Mutating a nanobody against an IclR-ED domain

A lysine on one of the target's helices stood out in this site, where the starting nanobody met it with hydrogen bonds, a salt bridge and nonpolar contact. The target was a bacterial IclR-ED domain-containing protein. All structures and binding effects here were computed, not measured, and may be mistaken.

Target sequence: MALYSRVGSVFPYLHAVSVGKVYLSLMSEEKRHQVIQKIGLPAITKYTITDPETLEAELMQTKTCCFGFEDQELREGVRRIADPIFNFSGKHVGCIGMSASIFNFDLKDKKKYGEMVANAARKTSADMGYQSNNGPA

Starting nanobody: QVQLAESGGGLVQPGGSLRLSCSASGGIDGIDIMGWYRQAPGKQRELVASIPLIGIPTTNYADSVKGRFTISRDNVEKRVYLEMNNLKPEDTAVYYCNALKNLLDYWGQGTQVTVSS

Backbone model:
């Protein structure tokens, strides 16, 4: 697993990477549109999402499920998962992510790996003093 | 704080050329992408061109300027340039330098470009 404390580590391909999808999903709609206009939606692989409406639907799923998922969208044969981490004030300060080859990451295991990364992200956020909405710290 | 300074604007005839320059100073480590926006009288500010300062310099252009404008960068000096060729009256606007650092926008004061015969 890797820690991503700066969005620049995945720039300019925010729409094609799990970490970037987390950042985009947590933005206001206005800011997200401005960022997408600036970076564009270039096709990097045949799996990259290049349609704005399709991306928006993906980002809504990312926000609802609380993890970003990329299926070969930056690099063929590679899948990635990312979850946000928050500090004591509730501010989004980075992500925890994992990457694997499609041979080591079957789509049937997406939920399992998503939960593993989510648990790591929650622990990291708790260590930073974050209190989740699921109860007292 | 990131501070941006534009230069190179002016008055030019249709078909002419100008080169805009923008320098970044203060807190410049971690700037992800720089670019140029423009705002004509009575219109909304619009993206003209952008270029990442990290990774592959994948440029993005507004359709109205493709083939006529070229953005380039100097990562050592944290400068970006906009070469504007075959200028048209509709390119008349205030041109603003922009930098994005950690999803925060920083803006220059703007430089006037006027294309008129």
């Amino acid at each position: 697993m890797a820690l991503y404390s700066r969005v620049g580590s995945v720039f300019p391909y925010l729409h094609a990477v799990s970490v970037g999808k987390v950042y985009l999903s947590l933005m206001s709609e206005e800011k997200r549109h401005q960022v997408i206009q600036k970076i564009g939606l270039p096709a990097i692989t045949k799996y990259t999402i290049t349609d704005p409406e399709t991306l928006e639907a993906e980002l809504m799923q990312t926000k609802t499920c609380c993890f970003g998922f990329e299926d070969q969208e930056l690099r063929e044969g590679v899948r990635r998962i990312a979850d946000p981490i928050f500090n004591f004030s509730g501010k989004h300060v980075g992500c925890i992510g994992m990457s694997a080859s499609i041979f080591n990451f079957d789509l049937k295991d997406k939920k399992k790996y998503g939960e593993m990364v989510a648990n790591a992200a929650r622990k990291t956020s708790a260590d930073m003093g974050y209190q989740s909405n699921n109860g007292p710290a | 704080q990131v501070q941006l300074a534009e230069s190179g604007g002016g008055l030019v005839q249709p078909g002419g050329s100008l080169r805009l320059s923008c320098s970044a100073s203060g807190g410049i480590d971690g700037i992800d992408i720089m670019g140029w926006y423009r705002q004509a009288p009575g219109k909304q500010r619009e993206l003209v061109a952008s270029i990442p300062l990290i990774g592959i310099p994948t440029t993005n252009y507004a359709d109205s300027v493709k083939g006529r404008f070229t953005i380039s960068r100097d990562n050592v000096e944290k400068r970006v340039y906009l070469e504007m060729n075959n200028l048209k009256p509709e390119d008349t606007a205030v041109y603003y330098c922009n930098a994005l650092k950690n999803l925060l926008d920083y803006w220059g004061q703007g430089t006037q470009v006027t294309v008129s015969s």

That lysine was target K38. Numbering runs sequentially along each chain, without an antibody numbering scheme. Every mutation was in the binder and was tested on the baseline, the best design up to that point.

Step 1. S50F replaced a CDR2 serine that hydrogen-bonded to the backbone of target K38. What S50F did, in the prediction, was reduce binding, so the starting design remained the baseline. The variant could not be placed reliably on the target. Phenylalanine has no hydroxyl, and losing the serine's hydrogen bond was a plausible cause.

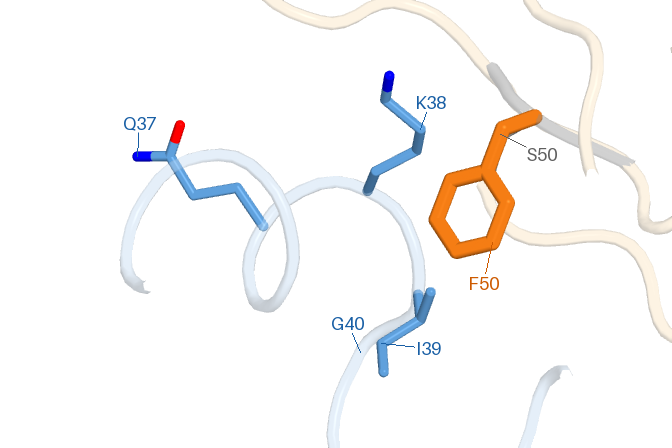
S50F laid onto the earlier pose beside target Q37, K38, I39 and G40, with the old side chain gray, the new one orange and target residues blue. Each close-up shows one of several predicted models, with close polar atoms joined by dashes; the text counts only contacts that most of the models share.

Step 2. T58F changed a CDR2 threonine that hydrogen-bonded to target Y13. The binder with T58F was predicted to outbind the baseline and took its place. F58 lay against target Y13 and P42, and its backbone hydrogen-bonded to Y13. Neighboring binder residues shifted their contacts away from target F11 and toward P12 and Y13. The aromatic ring probably covered the tyrosine and proline better than a short threonine could.

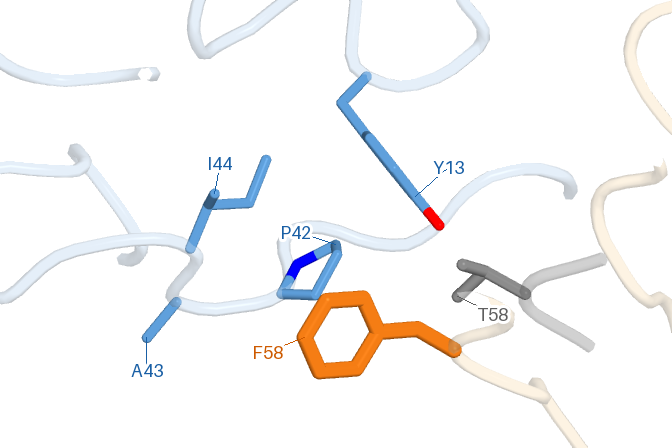
T58F with target Y13, P42, A43 and I44.

Step 3. In P52Y+I54H+N98Q, CDR2 residue P52 had touched target P12 and Y13, its neighbor I54 had touched P12, and N98 in CDR3 had hydrogen-bonded to K38. With these in place, the modelled binder underperformed the baseline and was dropped. Y52 gained hydrogen bonds to the backbone of target P12 and I39, and the H54 backbone bonded to Y13. However, Q98 only grazed K38, while binder F58 and N60 lost their bonds to Y13 and the K38 backbone. The losses may have outweighed the gains, though no single mutation could be blamed.

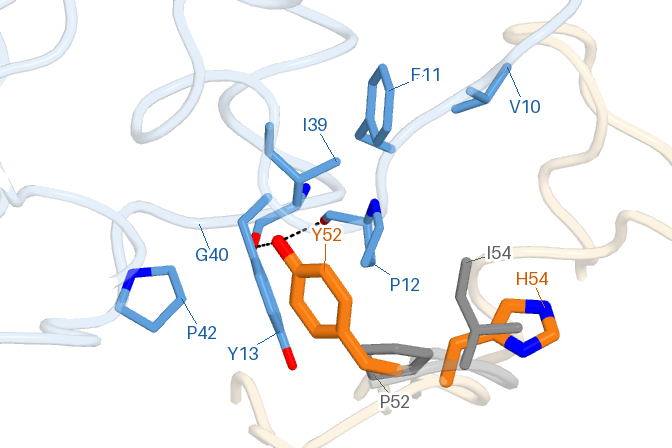
P52Y and I54H near target F11, P12, Y13, I39 and P42.

Step 4. S50Y put tyrosine in place of the serine bonded to the target K38 backbone. According to the prediction, this variant bound far worse than the baseline and was discarded. No dependable pose emerged. Tyrosine has a hydroxyl, but at the end of a long ring it probably could not occupy the spot that serine's did.

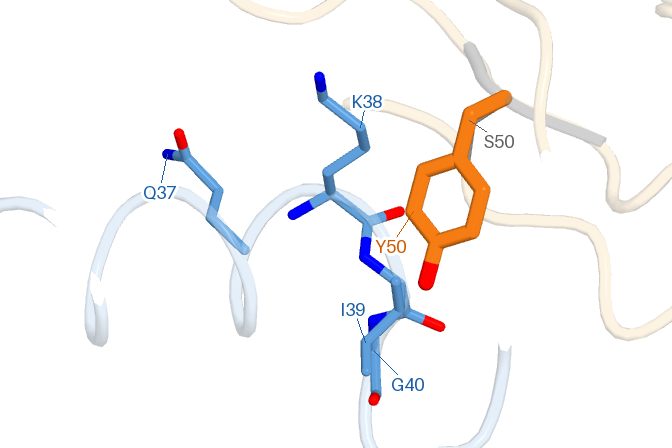
S50Y laid onto the earlier pose beside target Q37, K38, I39 and G40.

Step 5. S50G removed the side chain from the same serine, which faced target K38. When placed in the baseline, it shifted predicted binding very unfavorably and was not kept. Its position on the target was uncertain. Glycine cannot crowd anything, so bulk alone did not explain the results here, and the missing hydrogen bond seemed the common thread.

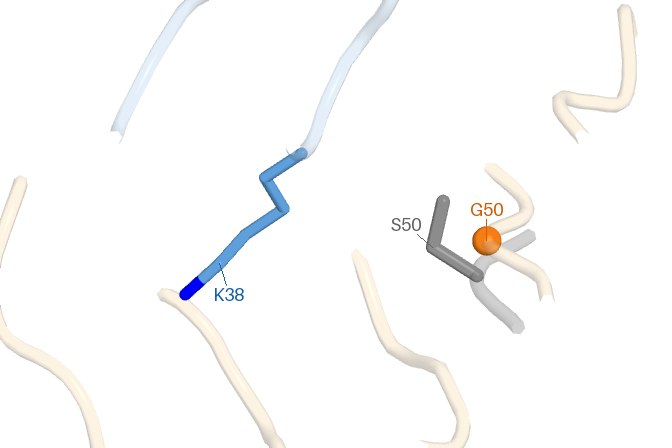
S50G with target K38.

Step 6. I33T+G55N+N98A altered all three CDRs. Binder I33 had rested against target P12, K38 and I39, G55 had just brushed Y13, and N98 had hydrogen-bonded to K38. The variant was computed to be much less able to bind, and the baseline stood. It had no trustworthy pose. Shrinking I33 and removing the N98 amide may both have weakened the hold on K38, but their effects were not separated from that of G55N.

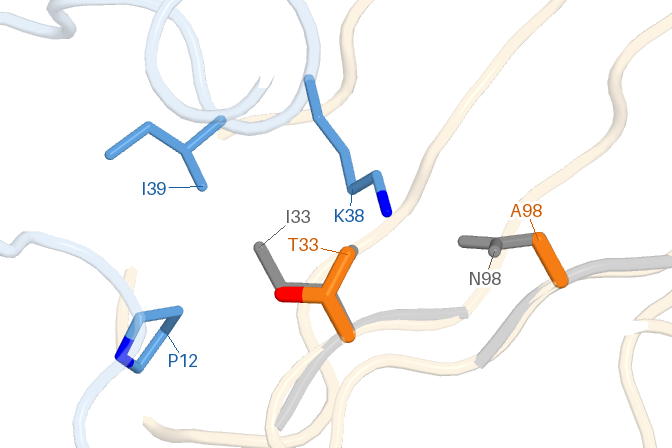
I33T and N98A laid onto the earlier pose near target P12, K38 and I39.

Step 7. I54V+I56L+L103F exchanged nonpolar residues for other nonpolar ones. I54 had touched target P12, and the I56 backbone had bonded to Y13. L103, in CDR3, had sat against target Y23 and M27 with its backbone bonded to K31. What the set did was sharply reduce predicted binding, so it was set aside. Without a credible pose, the cause stayed unclear, although shape may have mattered as much as hydrophobicity.

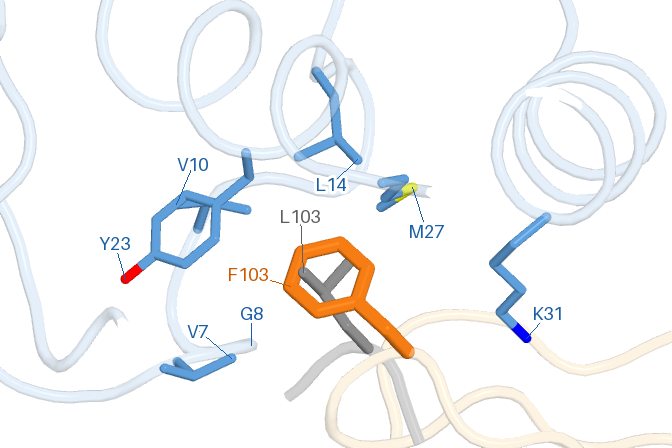
L103F among target V7, L14, Y23, M27 and K31.

Step 8. F58I+L100F+L103D changed the ring lying on target Y13 and P42, a CDR3 leucine touching K38, and the leucine against Y23 and M27. This binder was expected to fall far short of the baseline and was rejected. The model could not settle on a placement. Losing the ring or putting a charge against a largely nonpolar patch could each have been costly, and L100F may also have contributed.

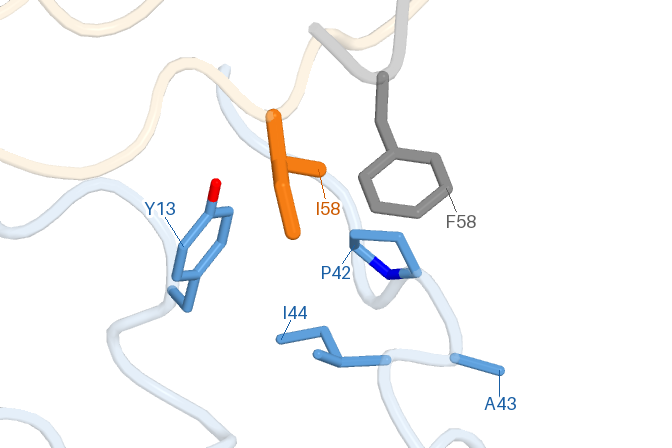
F58I with target Y13, P42, A43 and I44.

Step 9. D32S replaced a CDR1 aspartate that made only glancing contact with target V10 and P12. With D32S in place, the binder outperformed the baseline in the prediction, and the mutation was carried forward. S32 settled against both residues, although binder I54 lost contact with P12 and L100 with K38. A small neutral side chain likely suited this nonpolar loop better than a carboxylate, which is costly to strip of water.

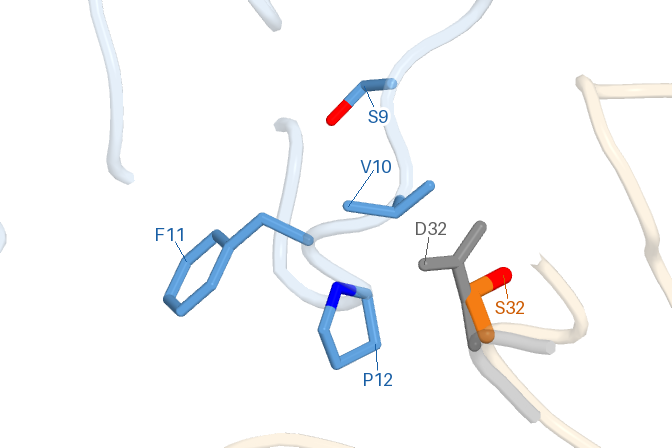
D32S with target S9, V10, F11 and P12.

Step 10. S50N offered an amide in place of the hydroxyl bonded to the target K38 backbone. According to the prediction, the variant bound far worse, leaving the baseline unchanged. No convincing pose was found. Asparagine can donate hydrogen bonds, so the position seemed to require serine's particular reach and geometry as well as polarity.

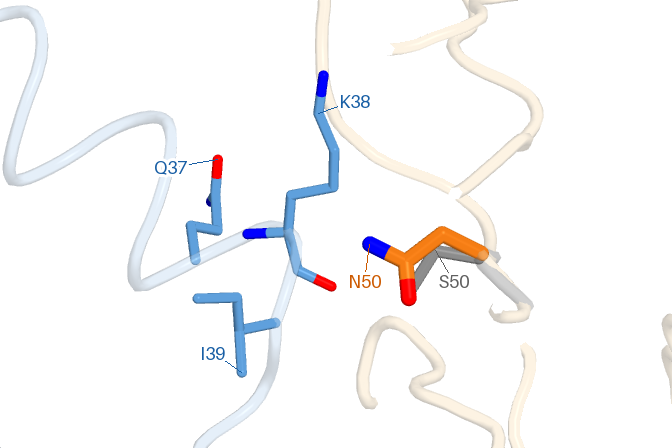
S50N laid onto the earlier pose beside target Q37, K38 and I39.

Step 11. In I54K+I56P+L100M, I54 had touched target V10, the I56 backbone had bonded to Y13, and L100 had only skimmed K31 and K38. The combination shifted predicted binding favorably and became the baseline. K54 still touched V10, P56 kept the backbone bond while also leaning against Y13, and M100 reached target V35. Binder N102 gained a hydrogen bond to the target G8 backbone. Proline may have steadied CDR2, and flexible methionine may have fitted the helix better, but the credit belonged to the set.

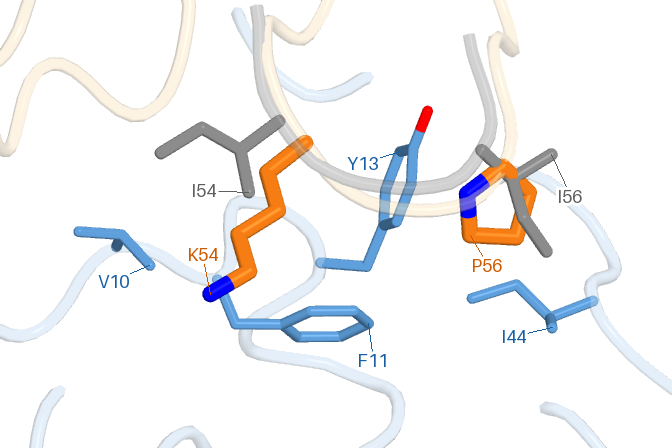
I56P and I54K with target V10, F11, Y13 and I44.

Step 12. P52N+K54I+L103E changed the proline against target P12 and Y13, the lysine against V10, and the leucine against Y23 and M27. The variant was predicted to be far less able to bind and was abandoned. Its placement was unreliable. Isoleucine had been tolerated at position 54 earlier, so suspicion fell more on the lost proline and the charge at position 103.

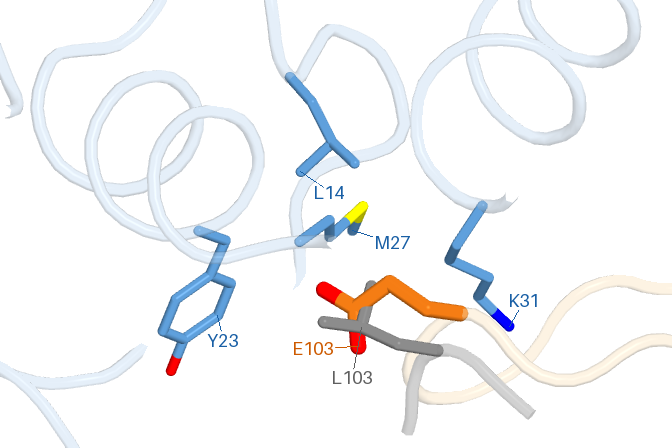
L103E with target L14, Y23, M27 and K31.

Step 13. In G30R+S32R+F58Q, CDR1 residue G30 had lightly brushed target S9 and V10, S32 had touched V10 and P12, and F58 had covered Y13, P42 and I44. What these mutations did was greatly reduce modelled binding, and the baseline held. R30 came close to target R6, a like charge. R32 bonded to the target G8 backbone and touched F11, while binder N102 lost its own bond to G8. Q58 retained only P42. Repulsion and lost aromatic contact were both plausible causes.

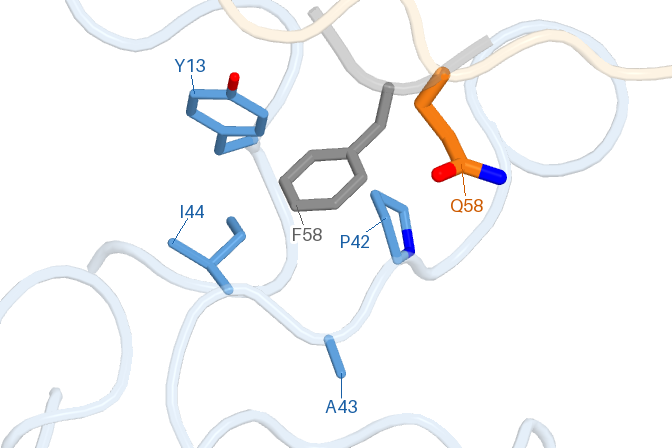
F58Q with target Y13, P42, A43 and I44.

Step 14. N98Y replaced the asparagine hydrogen-bonded to target K38. The binder with N98Y was predicted to underperform the baseline by a wide margin and was not retained. Y98 pressed against K38 without the hydrogen bond, and binder N102 lost its bond to target G8. This single mutation suggested that the lysine needed a well-placed acceptor here, consistent with the earlier sets containing N98Q and N98A.

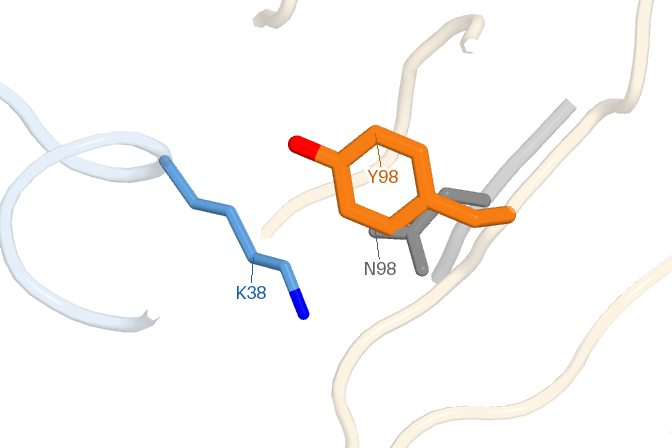
N98Y with target K38.

Step 15. P56L replaced the proline that touched target Y13 and bonded to it through the backbone. With P56L in place, the modelled binder roughly matched the baseline, so proline stayed. L56 contacted target F11 and I44 instead, and binder I33 regained P12. Meanwhile, binder P52, M100 and N102 lost contacts with target P12, V35 and G8, respectively. Gains and losses apparently balanced, so proline did not seem essential.

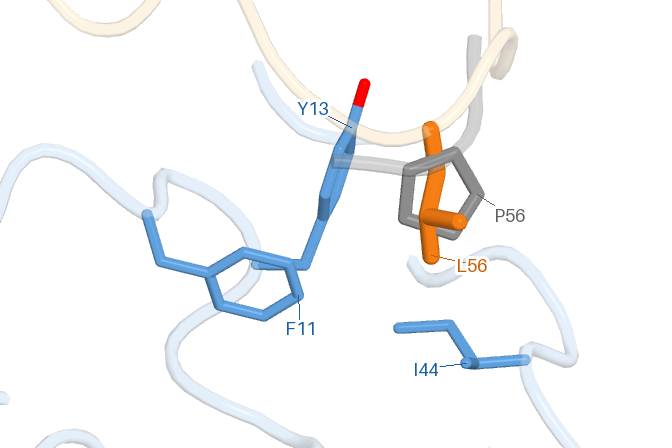
P56L with target F11, Y13 and I44.

The best design carried D32S+I54K+I56P+T58F+L100M. It was predicted to bind far better than the start, with moderate confidence in the modelled interface.

Final nanobody: QVQLAESGGGLVQPGGSLRLSCSASGGIDGISIMGWYRQAPGKQRELVASIPLKGPPFTNYADSVKGRFTISRDNVEKRVYLEMNNLKPEDTAVYYCNAMKNLLDYWGQGTQVTVSS

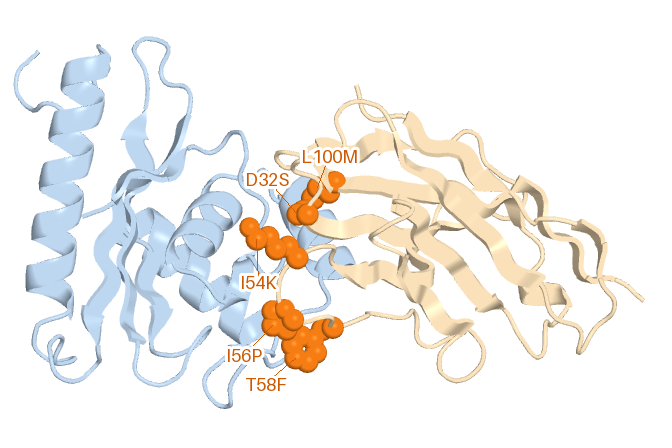
The final complex, with the target pale blue, the binder pale orange and side chains that differ from the start as orange spheres.

Around target K38, the predictions favored short, precisely placed polar groups: binder S50 for its backbone and N98 as a hydrogen-bond partner. Binder I33 and Y37 supplied nonpolar contact there, and D105 formed salt bridges with K31 and K38, though Y37 and D105 were never varied.

On the target's loops, the predictions favored an aromatic ring at binder position 58 against Y13, P42 and I44, and a small neutral residue at 32 against V10 and P12. Position 56 accepted proline or leucine. K54 and M100 had support only as part of a set, and the case for keeping I33, P52 and L103 likewise rested on combined mutations.

The predictions argued most directly against replacing binder S50 or putting a bulky ring at 98. More tentatively, they argued against an acidic residue at 103, facing target Y23 and M27, and against positive charge in CDR1 near target R6.